Student: The target is a glyoxalase-like domain-containing protein from Thermosporothrix.
Target sequence: MKLNFICRLVKDVPQTVHFWREVMQRPITYYDESIGYASVDTGGTTLAIFRQAAFSRMLNMEIPESCHTYLSFQVENLDTTFADLIRRGAKEFRSQQDFPALHARQA
Starting binder, a minibinder of 78 residues: SDSELAEILFWAQVIAAAKDPEARRAVLRSLRRHFFPDDPEGFRAVLALIRYLEREGGRFPRGFIVVDKDGRFRPFDL

In silico complex, binder last:
Amino acid sequence: MKLNFICRLVKDVPQTVHFWREVMQRPITYYDESIGYASVDTGGTTLAIFRQAAFSRMLNMEIPESCHTYLSFQVENLDTTFADLIRRGAKEFRSQQDFPALHARQA
Amino acid sequence: SDSELAEILFWAQVIAAAKDPEARRAVLRSLRRHFFPDDPEGFRAVLALIRYLEREGGRFPRGFIVVDKDGRFRPFDL
Repeated sequence: MKLNFICRLVKDVPQTVHFWREVMQRPITYYDESIGYASVDTGGTTLAIFRQAAFSRMLNMEIPESCHTYLSFQVENLDTTFADLIRRGAKEFRSQQDFPALHARQA
Repeated sequence: SDSELAEILFWAQVIAAAKDPEARRAVLRSLRRHFFPDDPEGFRAVLALIRYLEREGGRFPRGFIVVDKDGRFRPFDL
């Protein structure tokens, strides 16, 4: 299991981008201020920065101030991993997704 | 890359959950320009995924996702 993507909701996107670009000296791989989004290459994992107010408004979702990280994990076998996680107490969000993978088209 | 695929899947879920049509359109335009500048077939695949997610209710997970190499994924709540 490999953590391949993180999205962090922040109050100030330009300030956070400045921190990662200038202080942490990481490449900015995506930056669109008009939608309040940027992404940072942290050495194999993408760290996305999303303006909290824009995200909350777009989804009509309440976001606590101590907010909140979206995580994505790469796994080798989806069905086995899903079954193991459910057995260990993870809560399924929705029914299984059957749509064909984007990866096969981009390889 | 697996990280790029994961970023696209994040966006597909955000767009599918969007309640603001103008914001949804702006994000779609940005995603197309950034990830699919010369790839209309790839962009159509993302649109098909977004439509599928909208038919499933268009909700955004509060937990995490797991993703295989083919871009199939399962979302979890906390």
Every structure and every outcome we discuss is computed, not measured. The first variant carries arginine 62 to lysine, in a loop, and valine 66 to isoleucine, on the first strand. How does it compare with the start?

Tutor: It ranks higher, so both mutations carry forward into the current lead. Val66 packs on target Val75 and Leu78. Ile66 keeps those contacts and also reaches Thr81, Phe82 and Leu85. A likely reason is that a slightly larger greasy side chain fills this oily pocket better. Residue 62 has no steady target contact before or after.

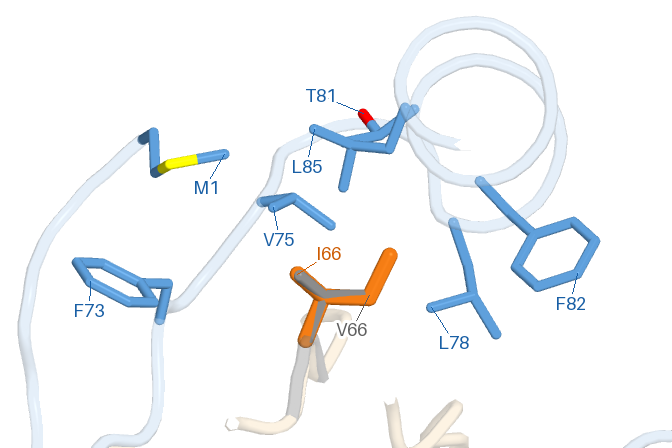
Binder mutation valine 66 to isoleucine, with the old side chain in gray, the new one in orange and target residues including Val75, Leu78, Phe82 and Leu85 in blue. Here and below, any dashes link polar atoms that lie close in one sampled model; the text follows the consensus of the predictions, so the two can differ.

Student: Next, on that lead: serine 1 to isoleucine at the start of the chain, alanine 18 to isoleucine in a loop, and isoleucine 65 to tyrosine on the first strand. What happens?

Tutor: Predicted affinity falls, and the lead stays as it was. Ile65 packs on target Tyr70 and Ser72 while its backbone pairs with Leu71 and Phe73. Tyr65 keeps the backbone pairing but loses the packing on Tyr70. Ile18 still packs on Met58, and Ile1 finds almost nothing. The lost Tyr70 contact may matter, but three mutations came together, so none can be blamed alone.

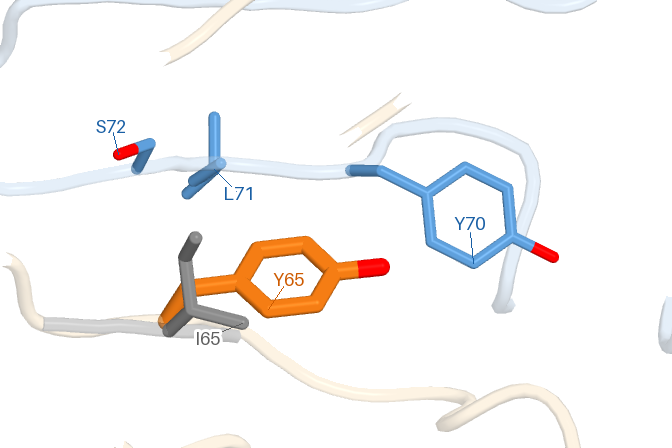
Binder mutation isoleucine 65 to tyrosine, beside target residues Tyr70, Leu71 and Ser72.

Student: Now glutamate 4 to aspartate, on the first helix, with aspartate 77 to tryptophan, in the loop near the end of the chain. Does the lead change?

Tutor: No, this variant is disfavored by the calculation. Glu4 forms a salt bridge with target Arg105, and Asp4, one carbon shorter, has no steady contact. Trp77 actually gains: it keeps the backbone pairing with Lys91 and the packing on Phe93, then adds packing on Lys91 and a side-chain hydrogen bond to the backbone of Glu92. The lost charge pair is one possible reason for the drop, though the two changes are not separated.

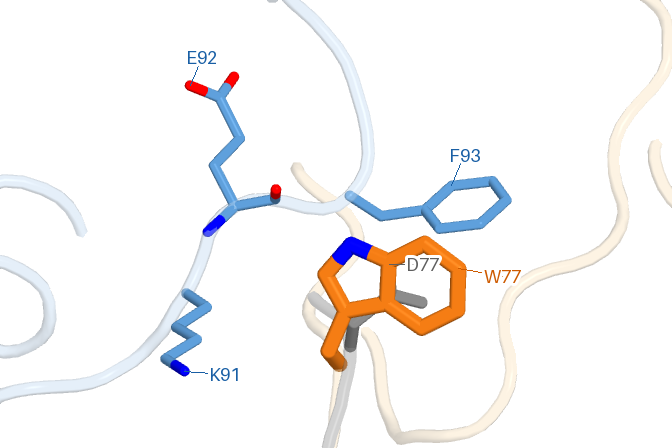
Binder mutation aspartate 77 to tryptophan, beside target residues Lys91, Glu92 and Phe93.

Student: What about alanine 26 to isoleucine, on the second helix, with valine 46 to leucine, on the third?

Tutor: The two designs come out level, so the lead stands. Ala26 only grazes target Ile35, and Ile26 only grazes Ser34 and Ile35. Val46 has a faint contact with Leu102 that Leu46 does not keep. Both positions sit at the margin of the interface, which fits the flat result.

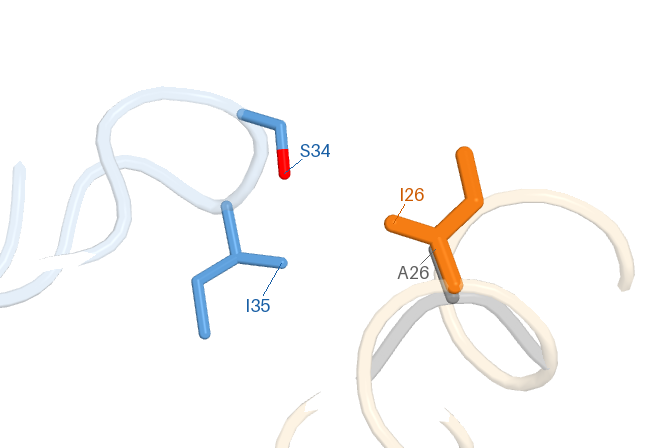
Binder mutation alanine 26 to isoleucine, beside target residues Ser34 and Ile35.

Student: Then glutamate 4 to arginine and phenylalanine 10 to tyrosine, both on the first helix?

Tutor: This one ranks lower and is set aside. Phe10 is buried against target Phe5, Cys7, Phe50 and Tyr70. Tyr10 keeps all four and adds Tyr37, so the contact list does not show a problem there. Arg4 gives up the salt bridge with Arg105, since two positive charges cannot pair. Either change could be responsible.

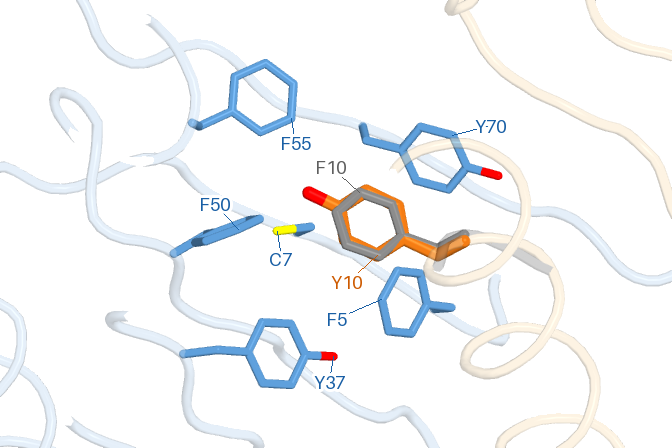
Binder mutation phenylalanine 10 to tyrosine, beside target residues Phe5, Cys7, Tyr37, Phe50 and Tyr70.

Student: Next is tryptophan 11 to leucine, on the first helix, together with isoleucine 65 to tryptophan.

Tutor: The modelled interaction gets weaker, and the lead is kept. Trp11 spans target Ile35, Tyr37 and Phe50, while Leu11 holds only Tyr37. Trp65 keeps Tyr70 and its backbone pairing but drops Ser72. The smaller Leu11 probably covers less of the greasy surface, yet the swap at 65 may also contribute.

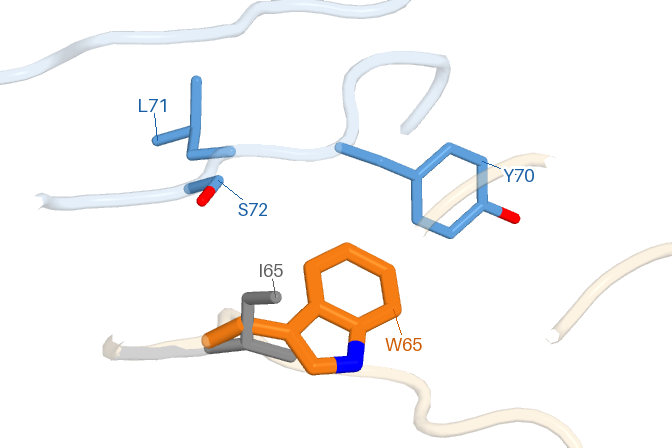
Binder mutation isoleucine 65 to tryptophan, beside target residues Tyr70, Leu71 and Ser72.

Student: Phenylalanine 10 to leucine, with arginine 74 to phenylalanine on the second strand?

Tutor: No real change, so nothing is carried forward. Leu10 keeps target Phe5, Cys7 and Tyr70 but loses Phe50. Phe74 still packs on Leu78, Phe82 and Gln96, but without a charge it cannot keep Arg74's salt bridge with Glu92. Those losses do not show up in the ranking, and the contacts don't say why.

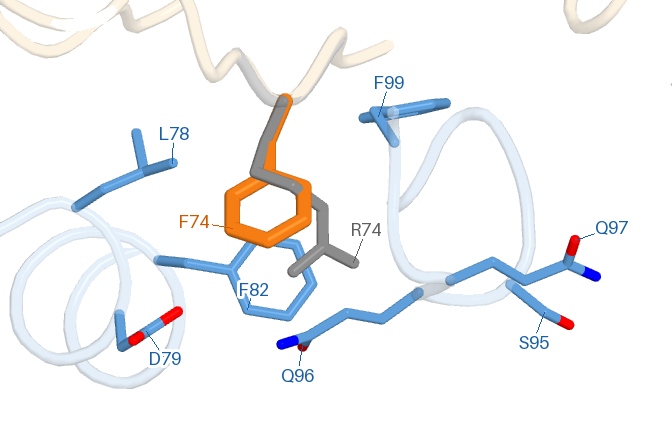
Binder mutation arginine 74 to phenylalanine, beside target residues Leu78, Phe82 and Gln96.

Student: Aspartate 2 to threonine, at the start of the first helix, with isoleucine 65 to tyrosine again?

Tutor: It is expected to be a weaker binder than the current lead. Thr2 looks well placed: it keeps packing on target Gln74 and adds a hydrogen bond to it, plus a backbone hydrogen bond to Asn4. Tyr65 again loses Tyr70, though it packs on Leu71 and Ser72. Tyrosine at 65 has now appeared in two losing variants, in different company, which raises suspicion without proving the case.

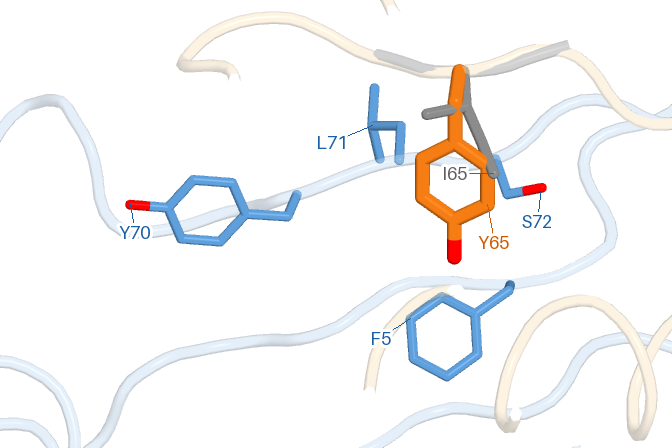
Binder mutation isoleucine 65 to tyrosine, beside target residues Tyr70, Leu71 and Ser72.

Student: Let's move to the loop between the first two helices: aspartate 20 to phenylalanine, with arginine 24 to glutamate on the second helix.

Tutor: Predicted affinity falls, and the lead is unchanged. Asp20 pairs backbone to backbone with target Met58, and Phe20 loses that pairing and merely grazes the residue. Arg24 has only a faint touch on Met58, and Glu24 has none. Losing the backbone pairing is the plainest candidate reason.

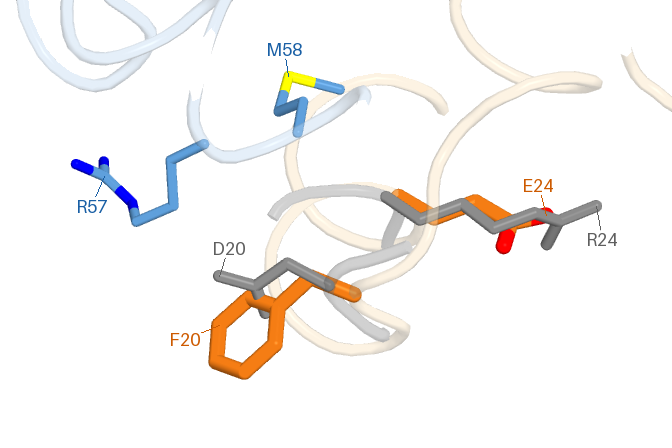
Binder mutations aspartate 20 to phenylalanine and arginine 24 to glutamate, beside target residues Arg57 and Met58.

Student: Alanine 23 to proline and serine 30 to isoleucine, both on the second helix, plus arginine 72 to leucine on the second strand?

Tutor: That variant and the lead rank about equally. Ser30 makes hydrogen bonds to target Tyr30 and Asp32, and Ile30 replaces them with packing on Tyr30, Asp32 and Ile35. Pro23 still packs on Met58. Leu72 loses salt bridges with Asp79 and Asp98, as an uncharged side chain must. Perhaps the gains and losses offset each other.

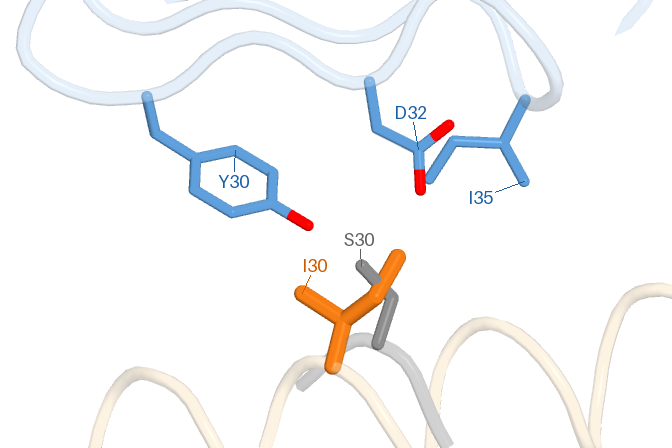
Binder mutation serine 30 to isoleucine, beside target residues Tyr30, Asp32 and Ile35.

Student: Phenylalanine 64 to glycine, on the first strand, with aspartate 77 to glutamate?

Tutor: The calculation disfavors it, and the lead holds. Phe64 packs on target Leu71, Phe73 and Leu85. Gly64, with no side chain, only brushes Tyr70 and Leu71. Glu77 keeps Asp77's backbone pairing with Lys91 and its packing on Phe93. The lost aromatic ring is the likelier cause, though the pair was not split.

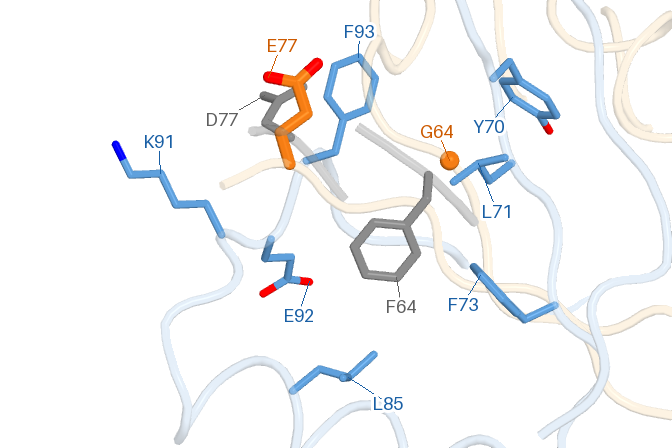
Binder mutations phenylalanine 64 to glycine and aspartate 77 to glutamate, beside target residues Leu71, Phe73, Leu85, Lys91 and Phe93.

Student: Glutamate 4 to arginine returns, now with alanine 45 to serine on the third helix. Same result as before?

Tutor: This time the variant ranks higher, and both mutations join the current lead. Ala45 barely meets target Leu102. Ser45 packs on it and adds a side-chain hydrogen bond to the backbone of Ala101, a bond alanine cannot make. Arg4 still loses the Arg105 salt bridge but packs on Ala107. Serine's new bond is a plausible source of the gain, and arginine at 4 is evidently tolerable here.

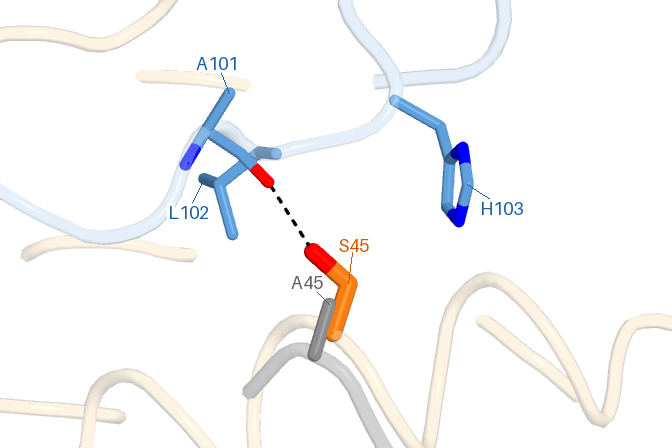
Binder mutation alanine 45 to serine, beside target residues Ala101, Leu102 and His103.

Student: On the new lead: aspartate 2 to glutamate, alanine 23 to leucine, and proline 75 to serine on the second strand?

Tutor: It ranks lower, so none of the three is kept. Glu2 gains a salt bridge with target Lys2 but loses the backbone hydrogen bond to Asn4. Leu23 keeps Met58 and adds Arg57. Ser75 retains its backbone pairing with Phe93, loses packing on Gln96 and gains a hydrogen bond to Arg94. With gains at every site, these contacts don't explain the drop.

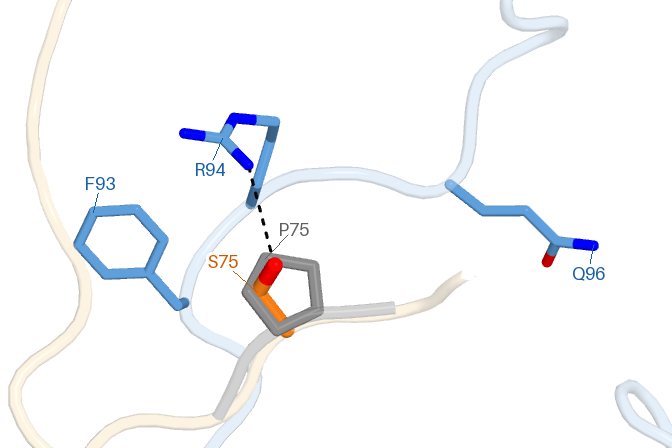
Binder mutation proline 75 to serine, beside target residues Phe93, Arg94 and Gln96.

Student: Proline 75 to serine comes back, with isoleucine 65 to methionine and aspartate 77 to phenylalanine. Where does that land?

Tutor: It is favored by the calculation, and all three mutations enter the current lead. Met65 keeps everything Ile65 had: packing on target Tyr70 and Ser72, and backbone pairing with Leu71 and Phe73. Ser75 keeps Phe93 but not Gln96. Phe77 holds the backbone pairing with Lys91 and the packing on Phe93, and now packs on Lys91 and Glu92 too. Trp77 made similar contacts in a losing variant, so the extra packing cannot be given the credit by itself.

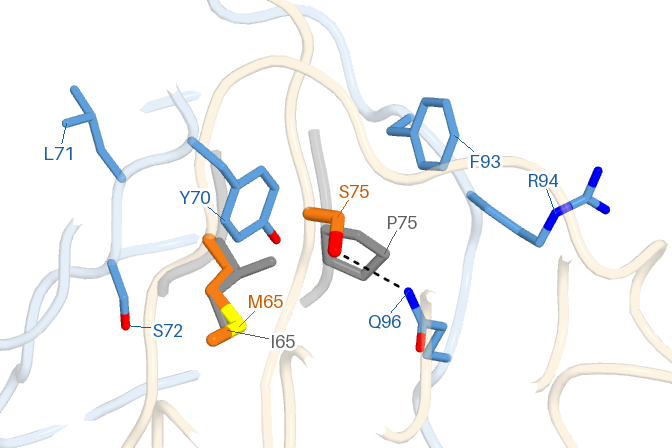
Binder mutations isoleucine 65 to methionine and proline 75 to serine, beside target residues Tyr70, Ser72, Phe93 and Gln96.

Student: Aspartate 2 to glutamate again, this time with glutamate 56 to glutamine on the third helix?

Tutor: Essentially a tie, so the lead stays. In this lead Asp2 has a salt bridge with target Lys2 and a backbone hydrogen bond to Asn4. Glu2 loses both and keeps only its packing on Gln74. Residue 56 is peripheral either way, grazing Arg94 as glutamate and Arg94 and Gln96 as glutamine. Why the losses at 2 cost so little is not clear from the contacts.

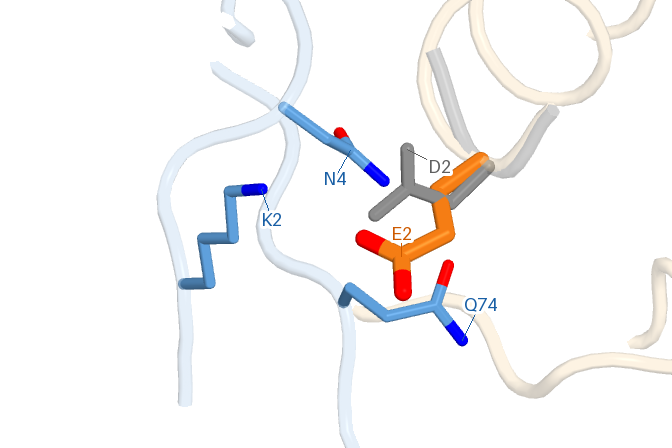
Binder mutation aspartate 2 to glutamate, beside target residues Lys2, Asn4 and Gln74.

Student: Two neighbors on the second strand: phenylalanine 73 to glycine and serine 75 to tyrosine?

Tutor: Predicted affinity falls sharply, and the lead is kept. Phe73 packs on target Phe99, and Gly73 can only graze it. Tyr75 keeps the Phe93 contacts and adds Arg94, Gln96 and Phe99. So a much richer set of contacts at 75 comes with a large loss overall. Removing the ring at 73 may be the reason, but the two are not tested apart.

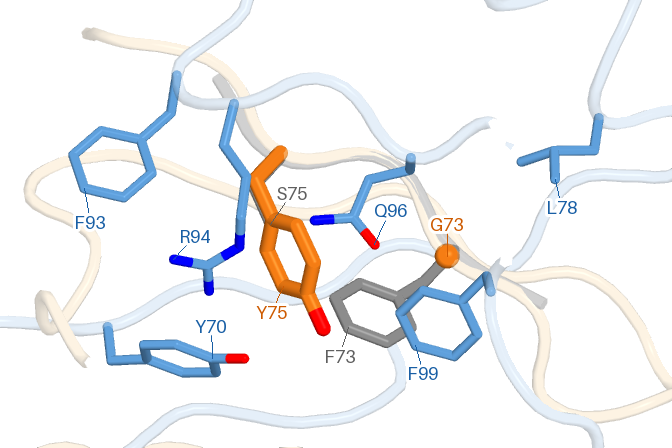
Binder mutations phenylalanine 73 to glycine and serine 75 to tyrosine, beside target residues Phe93, Arg94, Gln96 and Phe99.

Student: And glutamine 13 to arginine, on the first helix, with aspartate 20 to alanine?

Tutor: This variant also ranks far lower, leaving the lead in place. Gln13 hydrogen-bonds to target Tyr70, while Arg13 only grazes Phe93. Asp20 has a salt bridge with Arg57, which uncharged Ala20 cannot form, although the backbone pairing with Met58 survives. Both positions lose a polar contact, and their shares cannot be divided.

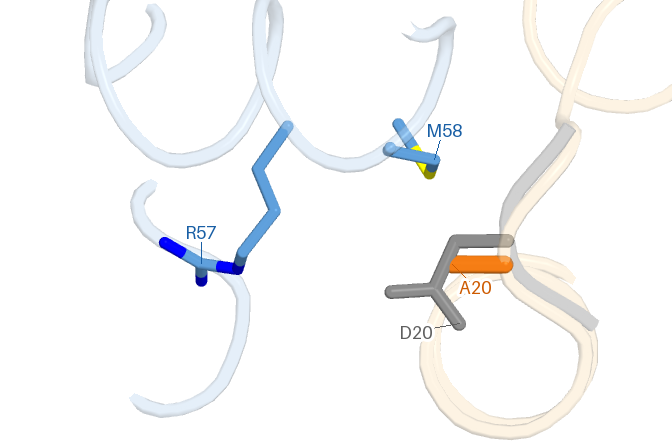
Binder mutation aspartate 20 to alanine, beside target residues Arg57 and Met58.

Student: So which design finishes on top?

Tutor: The lead set by the methionine 65, serine 75 and phenylalanine 77 variant. It also carries arginine 4, serine 45, lysine 62 and isoleucine 66, and it ranks far higher than the start.
Final binder: SDSRLAEILFWAQVIAAAKDPEARRAVLRSLRRHFFPDDPEGFRSVLALIRYLEREGGRFPKGFMIVDKDGRFRSFFL

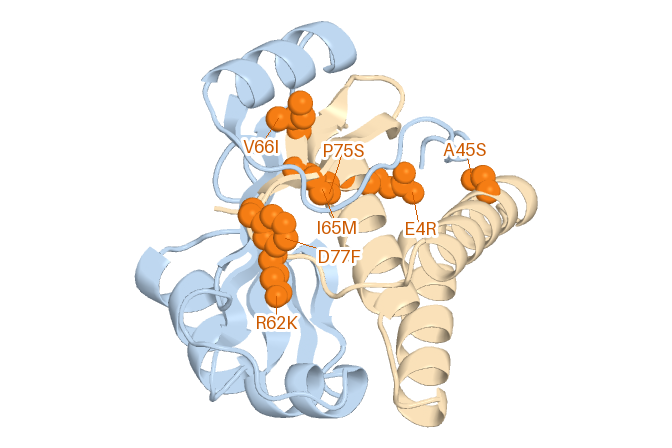
The whole final complex, with the target in pale blue, the binder in pale orange and the side chains that differ from the start as orange spheres.

Student: What does this target want from a binder, then?

Tutor: The predictions favor a greasy core with polar contacts around it. On the first helix, Phe10 and Trp11 cover target Phe5, Ile35, Tyr37 and Phe50. Large hydrophobic side chains suit both sites, and leucine at 10 is tolerated in one pairing. On the first strand, Phe64 and Ile66 fill the greasy surface around Leu71, Phe73, Leu78 and Leu85, so glycine at 64 looks risky. Position 65 seems to suit a flexible or branched aliphatic side chain, methionine or isoleucine; each variant with an aromatic there ranks lower, always alongside other mutations.

Around that core, the predictions favor aspartate at 20, facing Arg57 and Met58, since both replacements appear in losing variants. Glutamine at 13, near Tyr70, and phenylalanine at 73, near Phe99, are also safer kept. A small polar serine suits 45, beside the backbone around Ala101 to His103. Phenylalanine at 77 works in the final combination, against Lys91 to Phe93. Positions 2 and 4 are more forgiving, and their outcomes shift with the accompanying mutations.

The main things to avoid are stripping out a buried ring, giving up a charge pair or backbone pairing at the loop near Met58, and assuming that more contacts mean stronger predicted binding. Tyrosine at 75 and tryptophan at 77 both add contacts in variants that rank lower.